# Side-chain recognition between a minibinder and a phage-associated protein

The target is a phage-associated protein from Leptotrichiaceae, or possibly one domain of it: MGGDTVEKIIEVARFIVKRYKEMYSENIDEIKLQKLIYFTQKESILYTGNLLFIEKMKAWRLGPVSIKVRNGYRNRSVNKQNYNLKTFNKYIINNVIIKYGLYSSSKLINLTHKERAWKLARKGLLENERSVNNIDVNLIFDEKERLYDTYWDMYCDEFNDHKGDENDR

The starting design is a 66-residue minibinder: MTKEELKKKLLEIIKKIIKEYPQHDYLDVNPDMDVQDALMLALAISKHHGLTEAKELFEKYKEENK

The two are predicted to dock like this:
């Protein structure tokens, strides 16, 4: 069931654009939009162990970027008012907007520069070098970062039971 | 209590919280949510507001099915 919650990245972007305007009365710029999308993927992995979307993000100099979202921002398809997302995924994304949305774009770029997944995708590149490398989503997850009580993870882990096994008999 | 009965009660809890706290009005409650998603949402928004009904319901479910 968890794998069935994969969303299209453009739907995630549409939700962020609309919700950011609703919460902060400002139009989100593309740099911030791209960074929030990266953090929604990270939050989904940390909270549920599953990807929110499967489209790849590139390790650009100024942090992670989805080409689909860049094109959607330029042609205004991210401004469509309708989006189709599962309810729990909206909650995840909304929390990311709350947590990161009022940081400057410069701060968000710096935060993504600290991400192991971004650093490894940039390895061997000059600081200003443009990259075509994809960020490996398997590097976003770090068991040390997965907090025991984040979003009541203890209780939810009882349904996802490789380890926590067994309340089911 | 069955998983379907648990889901129905969790969705009712979620709807009550959304009605009381309109900051969550971006959430729509879908009866097709699986029970795990309903539980995760109910626990998460309940913790945000210091509410325990979803936690107690899940604990009752676990005890009845051990």

The site is largely helical and rich in aromatic residues. The binder's second helix lies against target Phe88, Tyr91 and Phe159, while the loop before it reaches target Arg19, Thr87 and Lys90. Its third helix meets target Tyr155, Glu158 and Phe159. All structures and binding changes here are computed, not measured, and reflect a model's assessment of each interface. Every mutation is made in the binder, on the current lead.

1. Val35 to Met, in the second helix, is paired with Glu59 to Lys, in the third. Neither original residue keeps a steady hold on the target. The mutant shows a predicted gain in affinity and becomes the current lead. Met35 rests on target Phe159, while Lys59 makes no lasting contact. Binder Asp34 gains a salt bridge to target Lys86, and binder Asp37 and Leu41 add contacts with target Phe88 and Thr87, respectively. Methionine's longer reach toward an aromatic ring is a plausible cause, though the two mutations are not separated.

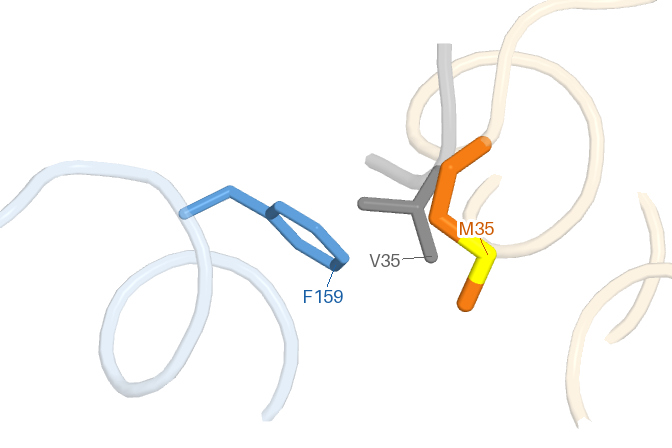
Val35 to Met beside target Phe159, with the old side chain in gray, the new one in orange and target residues in blue. Here and below, any dashes link polar atoms that lie close in one sampled model; a bond that most other predictions lack is treated as absent in the text.

2. Gln23 to Phe and Tyr26 to Phe alter the loop. Gln23 grazes target Arg19, and Tyr26 lies against target Phe15, Arg19, Lys90, Tyr91 and Asn94. Put simply, the pair is predicted to make the binder stick far less tightly, and the lead stands. Phe26 keeps the same neighbors and Phe23 reaches target Ile98, but the second helix loses contacts with target Phe88, Tyr151 and Phe159. Removing polar groups from the loop may change how the whole binder sits.

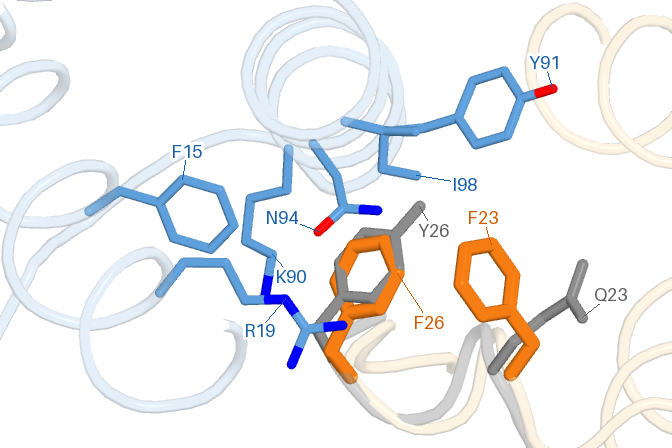
Gln23 to Phe and Tyr26 to Phe, with target Phe15, Arg19, Lys90, Tyr91, Asn94 and Ile98.

3. Met40 to Arg changes a second-helix residue that touches target Thr48, Phe88 and Tyr155. The computed call is no real difference, so methionine stays. Arginine meets the same partners, probably because its long aliphatic stem can stand in for methionine. Elsewhere, binder Tyr26 gains a hydrogen bond to target Asn94, and binder Leu41 loses touch with target Thr87.

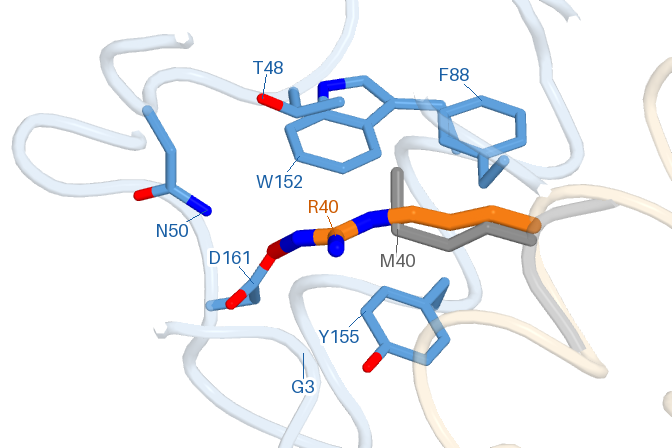
Met40 to Arg, with target residues including Thr48, Phe88, Trp152 and Tyr155.

4. Tyr26 to Trp enlarges the loop ring that meets target Phe15, Arg19, Lys90, Tyr91 and Asn94. Assessed against the target, this mutant gains predicted affinity and becomes the current lead. Tryptophan keeps those partners, and its broader face may cover the target's rings and the stems of its basic residues more fully. Binder Phe58 picks up target Tyr155, although binder Asp28 loses its backbone hydrogen bond to target Thr87 and binder Asp37 its packing against target Phe88.

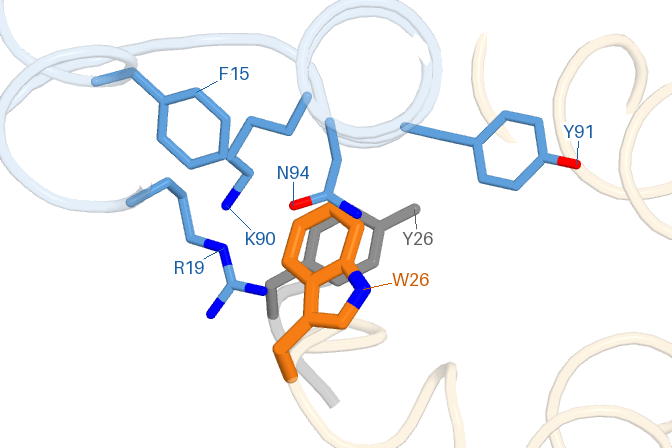
Tyr26 to Trp among target Phe15, Arg19, Lys90, Tyr91 and Asn94.

5. Lys3 to Met, in the first helix, accompanies Leu27 to Val, in the loop. Lys3 leans on target Phe159, and Leu27 brushes target Thr87 and Tyr91. The binder is expected to hold much less tightly, and both mutations are dropped. Met3 only skims target Glu158, and Val27 keeps just a faint contact with target Thr87. Lost packing at position 3 or a shorter, branched residue in the loop could be responsible, but such small contact changes hardly explain so large a fall.

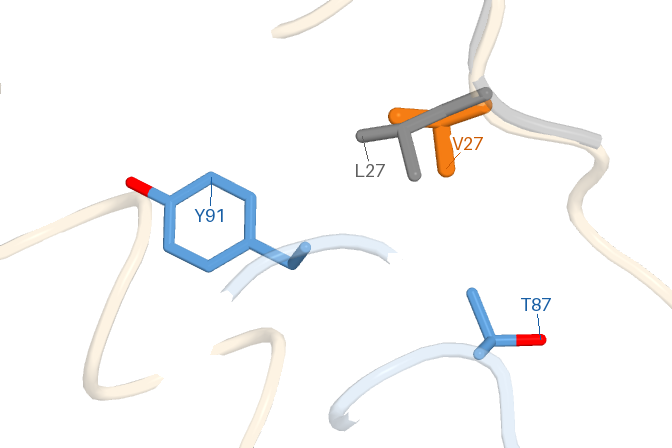
Leu27 to Val beside target Thr87 and Tyr91.

6. Asp28 to Thr is combined with Leu41 to Glu. Asp28, in the loop, lightly touches target Thr87, while Leu41, in the second helix, nestles among target Thr87, Phe88 and Tyr91. The predicted verdict is far worse, and the lead is unchanged. The model cannot place this mutant reliably, so its contacts are unknown. Burying a carboxylate against aromatic rings is probably costly, though Thr28 may contribute.

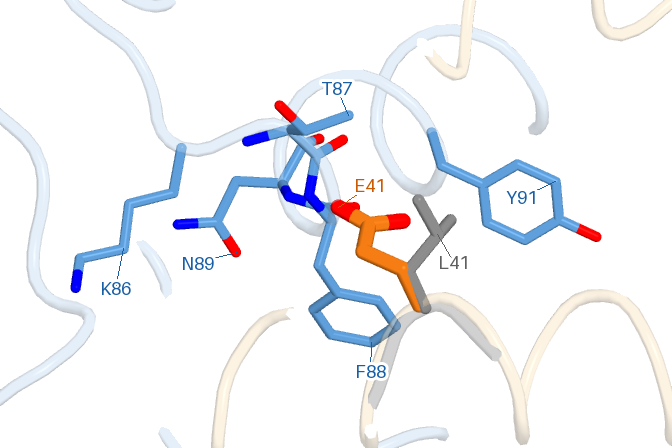
Leu41 to Glu, laid onto the earlier design's pose, with target Lys86, Thr87, Phe88, Asn89 and Tyr91.

7. Trp26 to Asp comes with Ala44 to Tyr. Trp26 covers the patch around target Phe15, Arg19 and Tyr91, and Ala44, in the second helix, sits against target Tyr47, Phe88 and Tyr91. The mutant shows a large loss in computed affinity and is set aside. No dependable binding arrangement emerges. A small, charged aspartate is unlikely to replace the indole's packing surface, but this mutant alone cannot divide the blame.

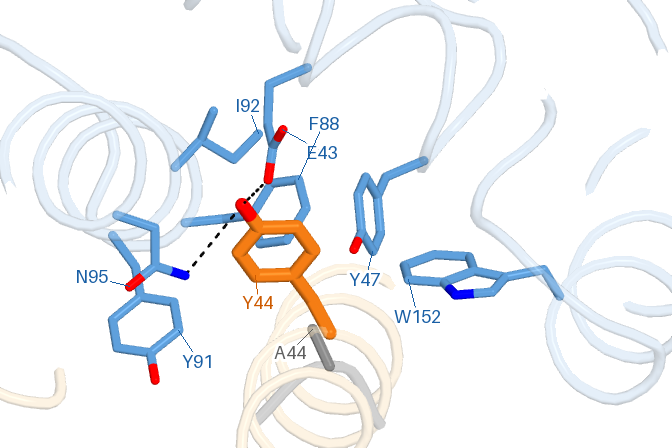
Ala44 to Tyr, with target residues including Tyr47, Phe88, Tyr91 and Trp152.

8. Leu41 to His, on its own, replaces the side chain lying among target Thr87, Phe88 and Tyr91. In short, it is predicted to loosen binding greatly, and leucine stays. The binder's position becomes uncertain. The polar imidazole probably gives up water without finding suitable hydrogen-bond partners, and its flat shape may also fit poorly.

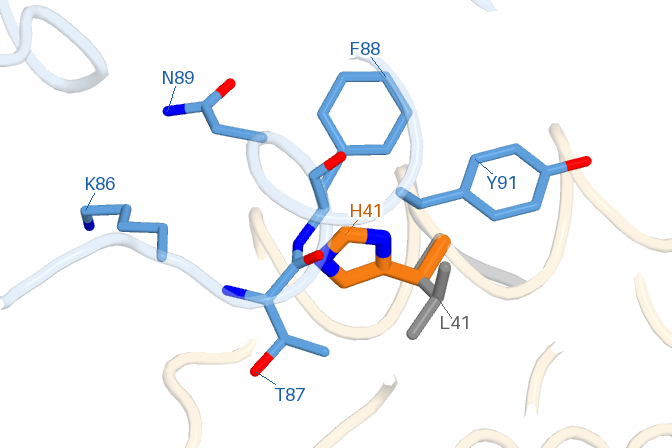
Leu41 to His, superposed on the earlier design's pose, with target Lys86, Thr87, Phe88, Asn89 and Tyr91.

9. Leu41 to Phe puts a nonpolar ring where leucine meets the same target residues. The modelled call is far worse, so the lead holds. Again there is no trustworthy placement. Hydrophobicity alone appears insufficient: together with the histidine and glutamate mutants, this suggests that the niche favors leucine's size and branched aliphatic shape.

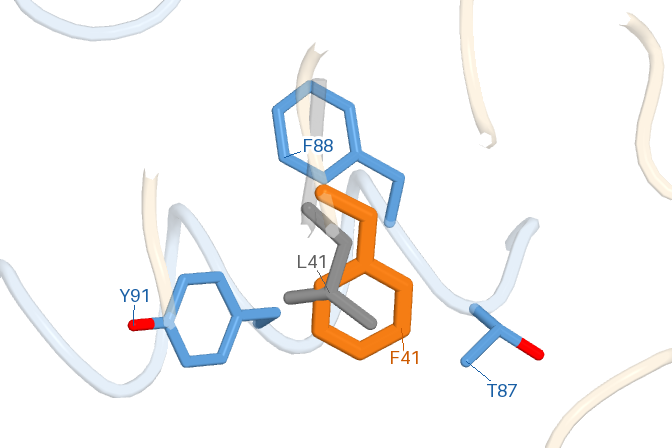
Leu41 to Phe beside target Thr87, Phe88 and Tyr91.

10. Met40 to Ala and Leu43 to Lys both fall in the second helix. In the current lead, Met40 touches target Thr48, Phe88, Trp152 and Tyr155, while Leu43 has no consistent partner. Predicted affinity drops sharply, and neither mutation is kept. Ala40 retains only target Phe88. Lys43 lies on target Trp152 and forms a salt bridge with target Asp153, but the binder shifts, and its Asp37 loses packing against target Thr87. The new ion pair seemingly cannot offset the lost packing, and may itself encourage the shift.

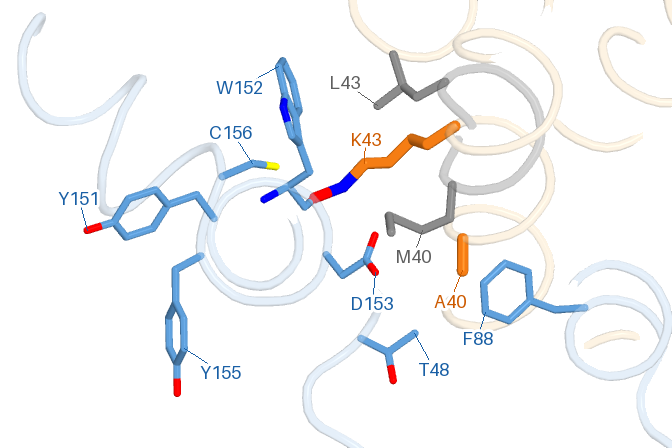
Met40 to Ala and Leu43 to Lys, with target residues including Thr48, Phe88, Trp152, Asp153 and Tyr155.

11. His48 to Gln, in the second helix, is joined by Lys59 to Glu, which restores the starting residue. His48 just reaches target Tyr91, and Lys59 has no stable contact. Together they are predicted to make the binder stick more tightly, and the mutant becomes the current lead. Gln48 hydrogen-bonds to target Tyr91, as does the backbone of binder Ala44. Binder Gln36 gains target Trp152, while binder Phe58 loses target Tyr155. Since Glu59 finds no steady partner, the flexible amide pairing with tyrosine is the likelier cause, though it is not isolated.

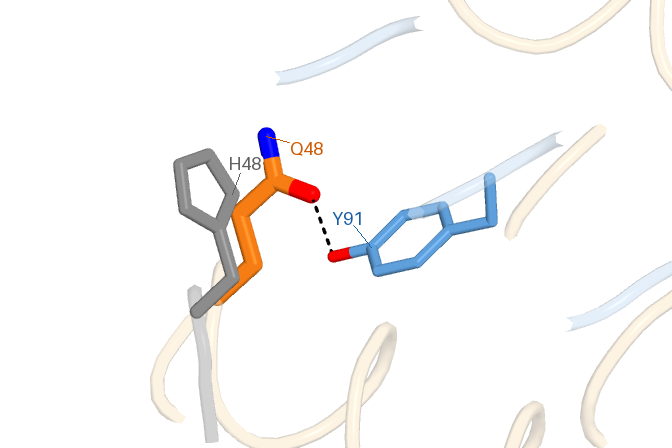
His48 to Gln beside target Tyr91.

12. Asp34 to Tyr is paired with Ile45 to Thr. Asp34, in the loop, forms the salt bridge to target Lys86, and Ile45, in the second helix, presses on target Tyr91. The computed verdict is much worse, and the lead remains. The model settles on no reliable complex. Tyrosine cannot supply the negative charge and threonine offers less nonpolar surface, so either mutation could account for the loss.

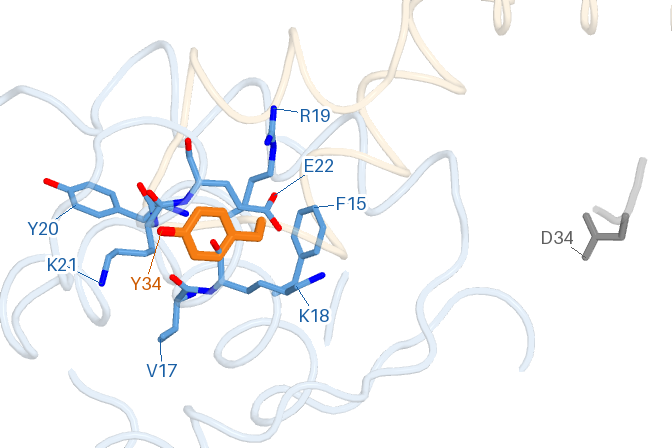
Asp34 to Tyr, laid onto the earlier design's pose, with target residues including Phe15, Lys18, Arg19 and Glu22.

13. Asp37 to Lys and Met40 to Lys add positive charge to the second helix. Asp37 sits against target Lys86 and Thr87 and hydrogen-bonds to the backbone of target Thr87 and Phe88. Met40 touches target Thr48, Phe88 and Trp152. The mutant suffers a large predicted loss in affinity and is discarded. Its placement is too uncertain to read contacts from. Because position 40 tolerates arginine, suspicion falls mainly on Lys37, whose side chain cannot accept hydrogen bonds from backbone amides and may repel target Lys86.

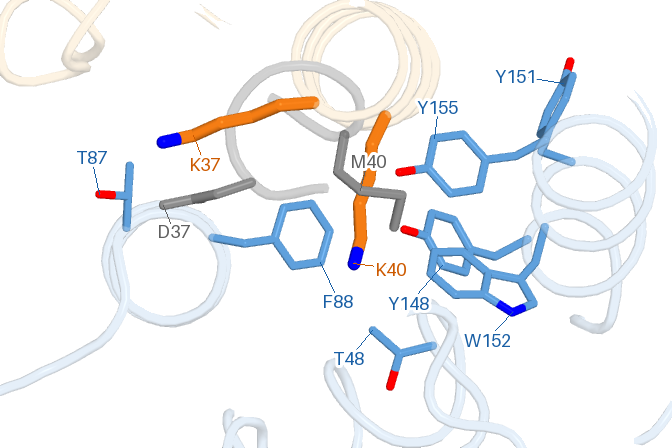
Asp37 to Lys and Met40 to Lys, with target residues including Thr48, Thr87, Phe88 and Trp152.

14. Met40 to Gln accompanies Leu43 to Phe. Met40 meets target Thr48, Phe88 and Trp152, and in this lead Leu43 rests on target Tyr151 and Met154. The binder is expected to stick about as before, and the lead is retained. Gln40 keeps only target Phe88, and Phe43 has no persistent contact. Binder Ala44 gains target Phe88, while binder Gln36 and Tyr61 lose target Trp152 and Glu158, respectively. The thinner contacts do not explain the unchanged result, but both positions appear to allow some variation.

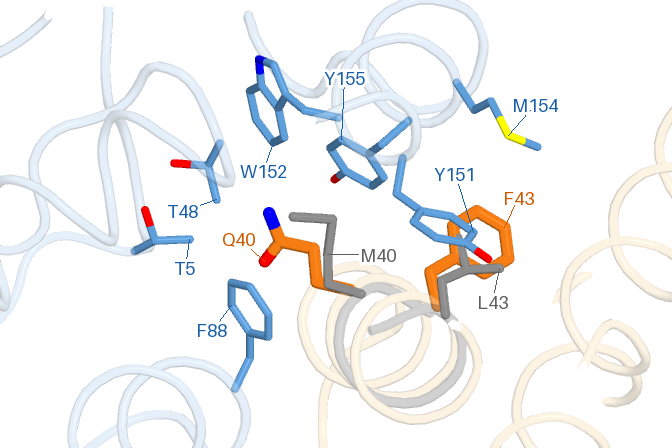
Met40 to Gln and Leu43 to Phe, with target residues including Thr48, Phe88, Tyr151, Trp152 and Met154.

15. Asp37 to Glu lengthens the acid that lies against target Lys86 and Thr87 and bonds to the backbone of target Thr87 and Phe88. The predicted call is worse, so aspartate stays. Glu37 preserves those hydrogen bonds but now leans on target Phe88, and binder Leu27 and Asp28 gain contacts with target Thr87. However, the salt bridge from binder Asp34 to target Lys86 disappears. The extra methylene probably upsets the spacing that lets both acids engage at once.

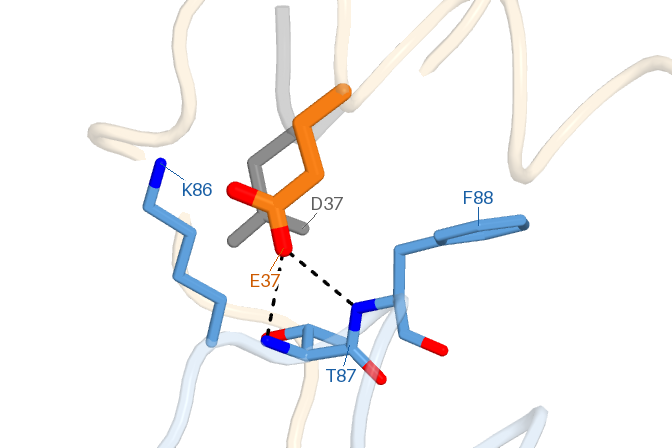
Asp37 to Glu beside target Lys86, Thr87 and Phe88.

16. Asp34 to Trp is combined with Tyr61 to Phe. Asp34 pairs with target Lys86, and Tyr61, in the third helix, lies on target Glu158 and Phe159. Modelled affinity falls steeply, and the lead stands. Trp34 touches target His162 instead, and Phe61 keeps only target Phe159. Binder Asp37 gains packing with target Phe88, but binder Leu41 loses target Thr87 and binder Ala44 its hydrogen bond to target Tyr91. The missing salt bridge is again a likely factor, although position 34 is never mutated alone.

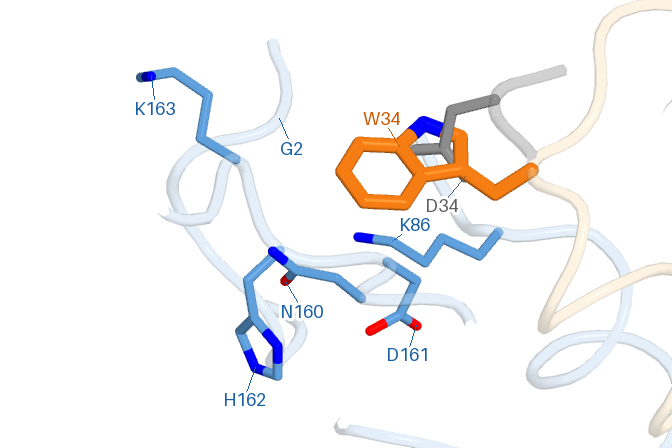
Asp34 to Trp, with target residues including Lys86, Asp161 and His162.

17. Ala44 to Tyr returns, now with Phe58 to Ser in the third helix. Ala44 touches target Tyr91 and Tyr151 and bonds to the former through its backbone. Phe58 covers target Met154, Glu158 and Phe159. Put simply, predicted binding is about the same, and the lead is kept. Tyr44 preserves the backbone bond, lies against target Tyr47, Phe88 and Tyr148, and hydrogen-bonds to the backbone of target Tyr47. Ser58 makes no steady contact, and binder Gln36 loses target Trp152. Gains at one position may offset losses at the other. That tyrosine fits here also points to Trp26 to Asp as the likelier liability in mutant 7.

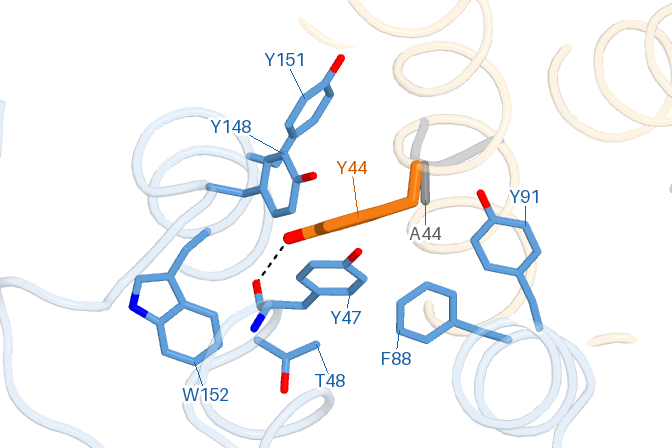
Ala44 to Tyr, with target residues including Tyr47, Phe88, Tyr91, Tyr148 and Tyr151.

The best design overall is mutant 11, which carries Tyr26 to Trp, Val35 to Met and His48 to Gln. Its interface is modelled with confidence, and it is predicted to bind far better than the start.

Its sequence is: MTKEELKKKLLEIIKKIIKEYPQHDWLDVNPDMDMQDALMLALAISKQHGLTEAKELFEKYKEENK

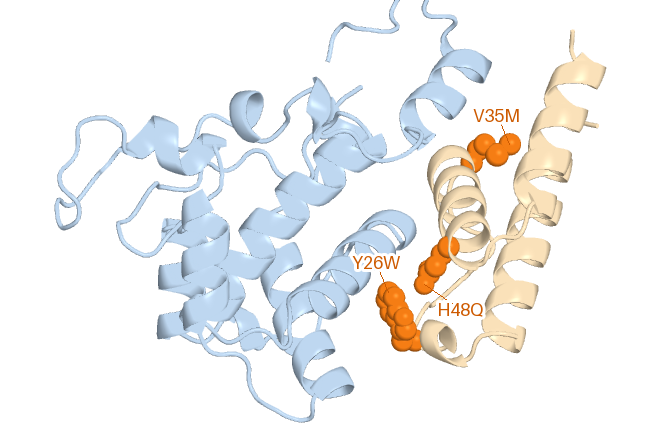
The whole final complex, with the target in pale blue, the binder in pale orange and the side chains that differ from the start as orange spheres.

The predictions favor a binder that covers the target's aromatic surface and adds well-spaced polar contacts. Around target Tyr91, they prefer a broad tryptophan at binder position 26 and leucine at 41, supported by Ile45 and a hydrogen-bonding glutamine at 48. Along target Lys86 to Phe88, they favor short acids: Asp34 for the salt bridge and Asp37 for the target backbone. Target Phe159 is covered by binder Met35, Leu39, Phe58, Tyr61 and the stem of Lys3, though their separate contributions are unresolved. Binder position 40 appears to need length more than a particular chemistry, and positions 43, 44 and 58 show some latitude in paired mutants.

The clearest things to avoid are histidine or phenylalanine at 41 and a longer acid at 37. Paired mutants also warn against charge at 41, charge reversal at 37, aromatic residues in place of Asp34, small side chains at 26 or 40, and phenylalanines at both 23 and 26. In these predictions, a new contact is seldom worth disturbing the ones that already seat the binder.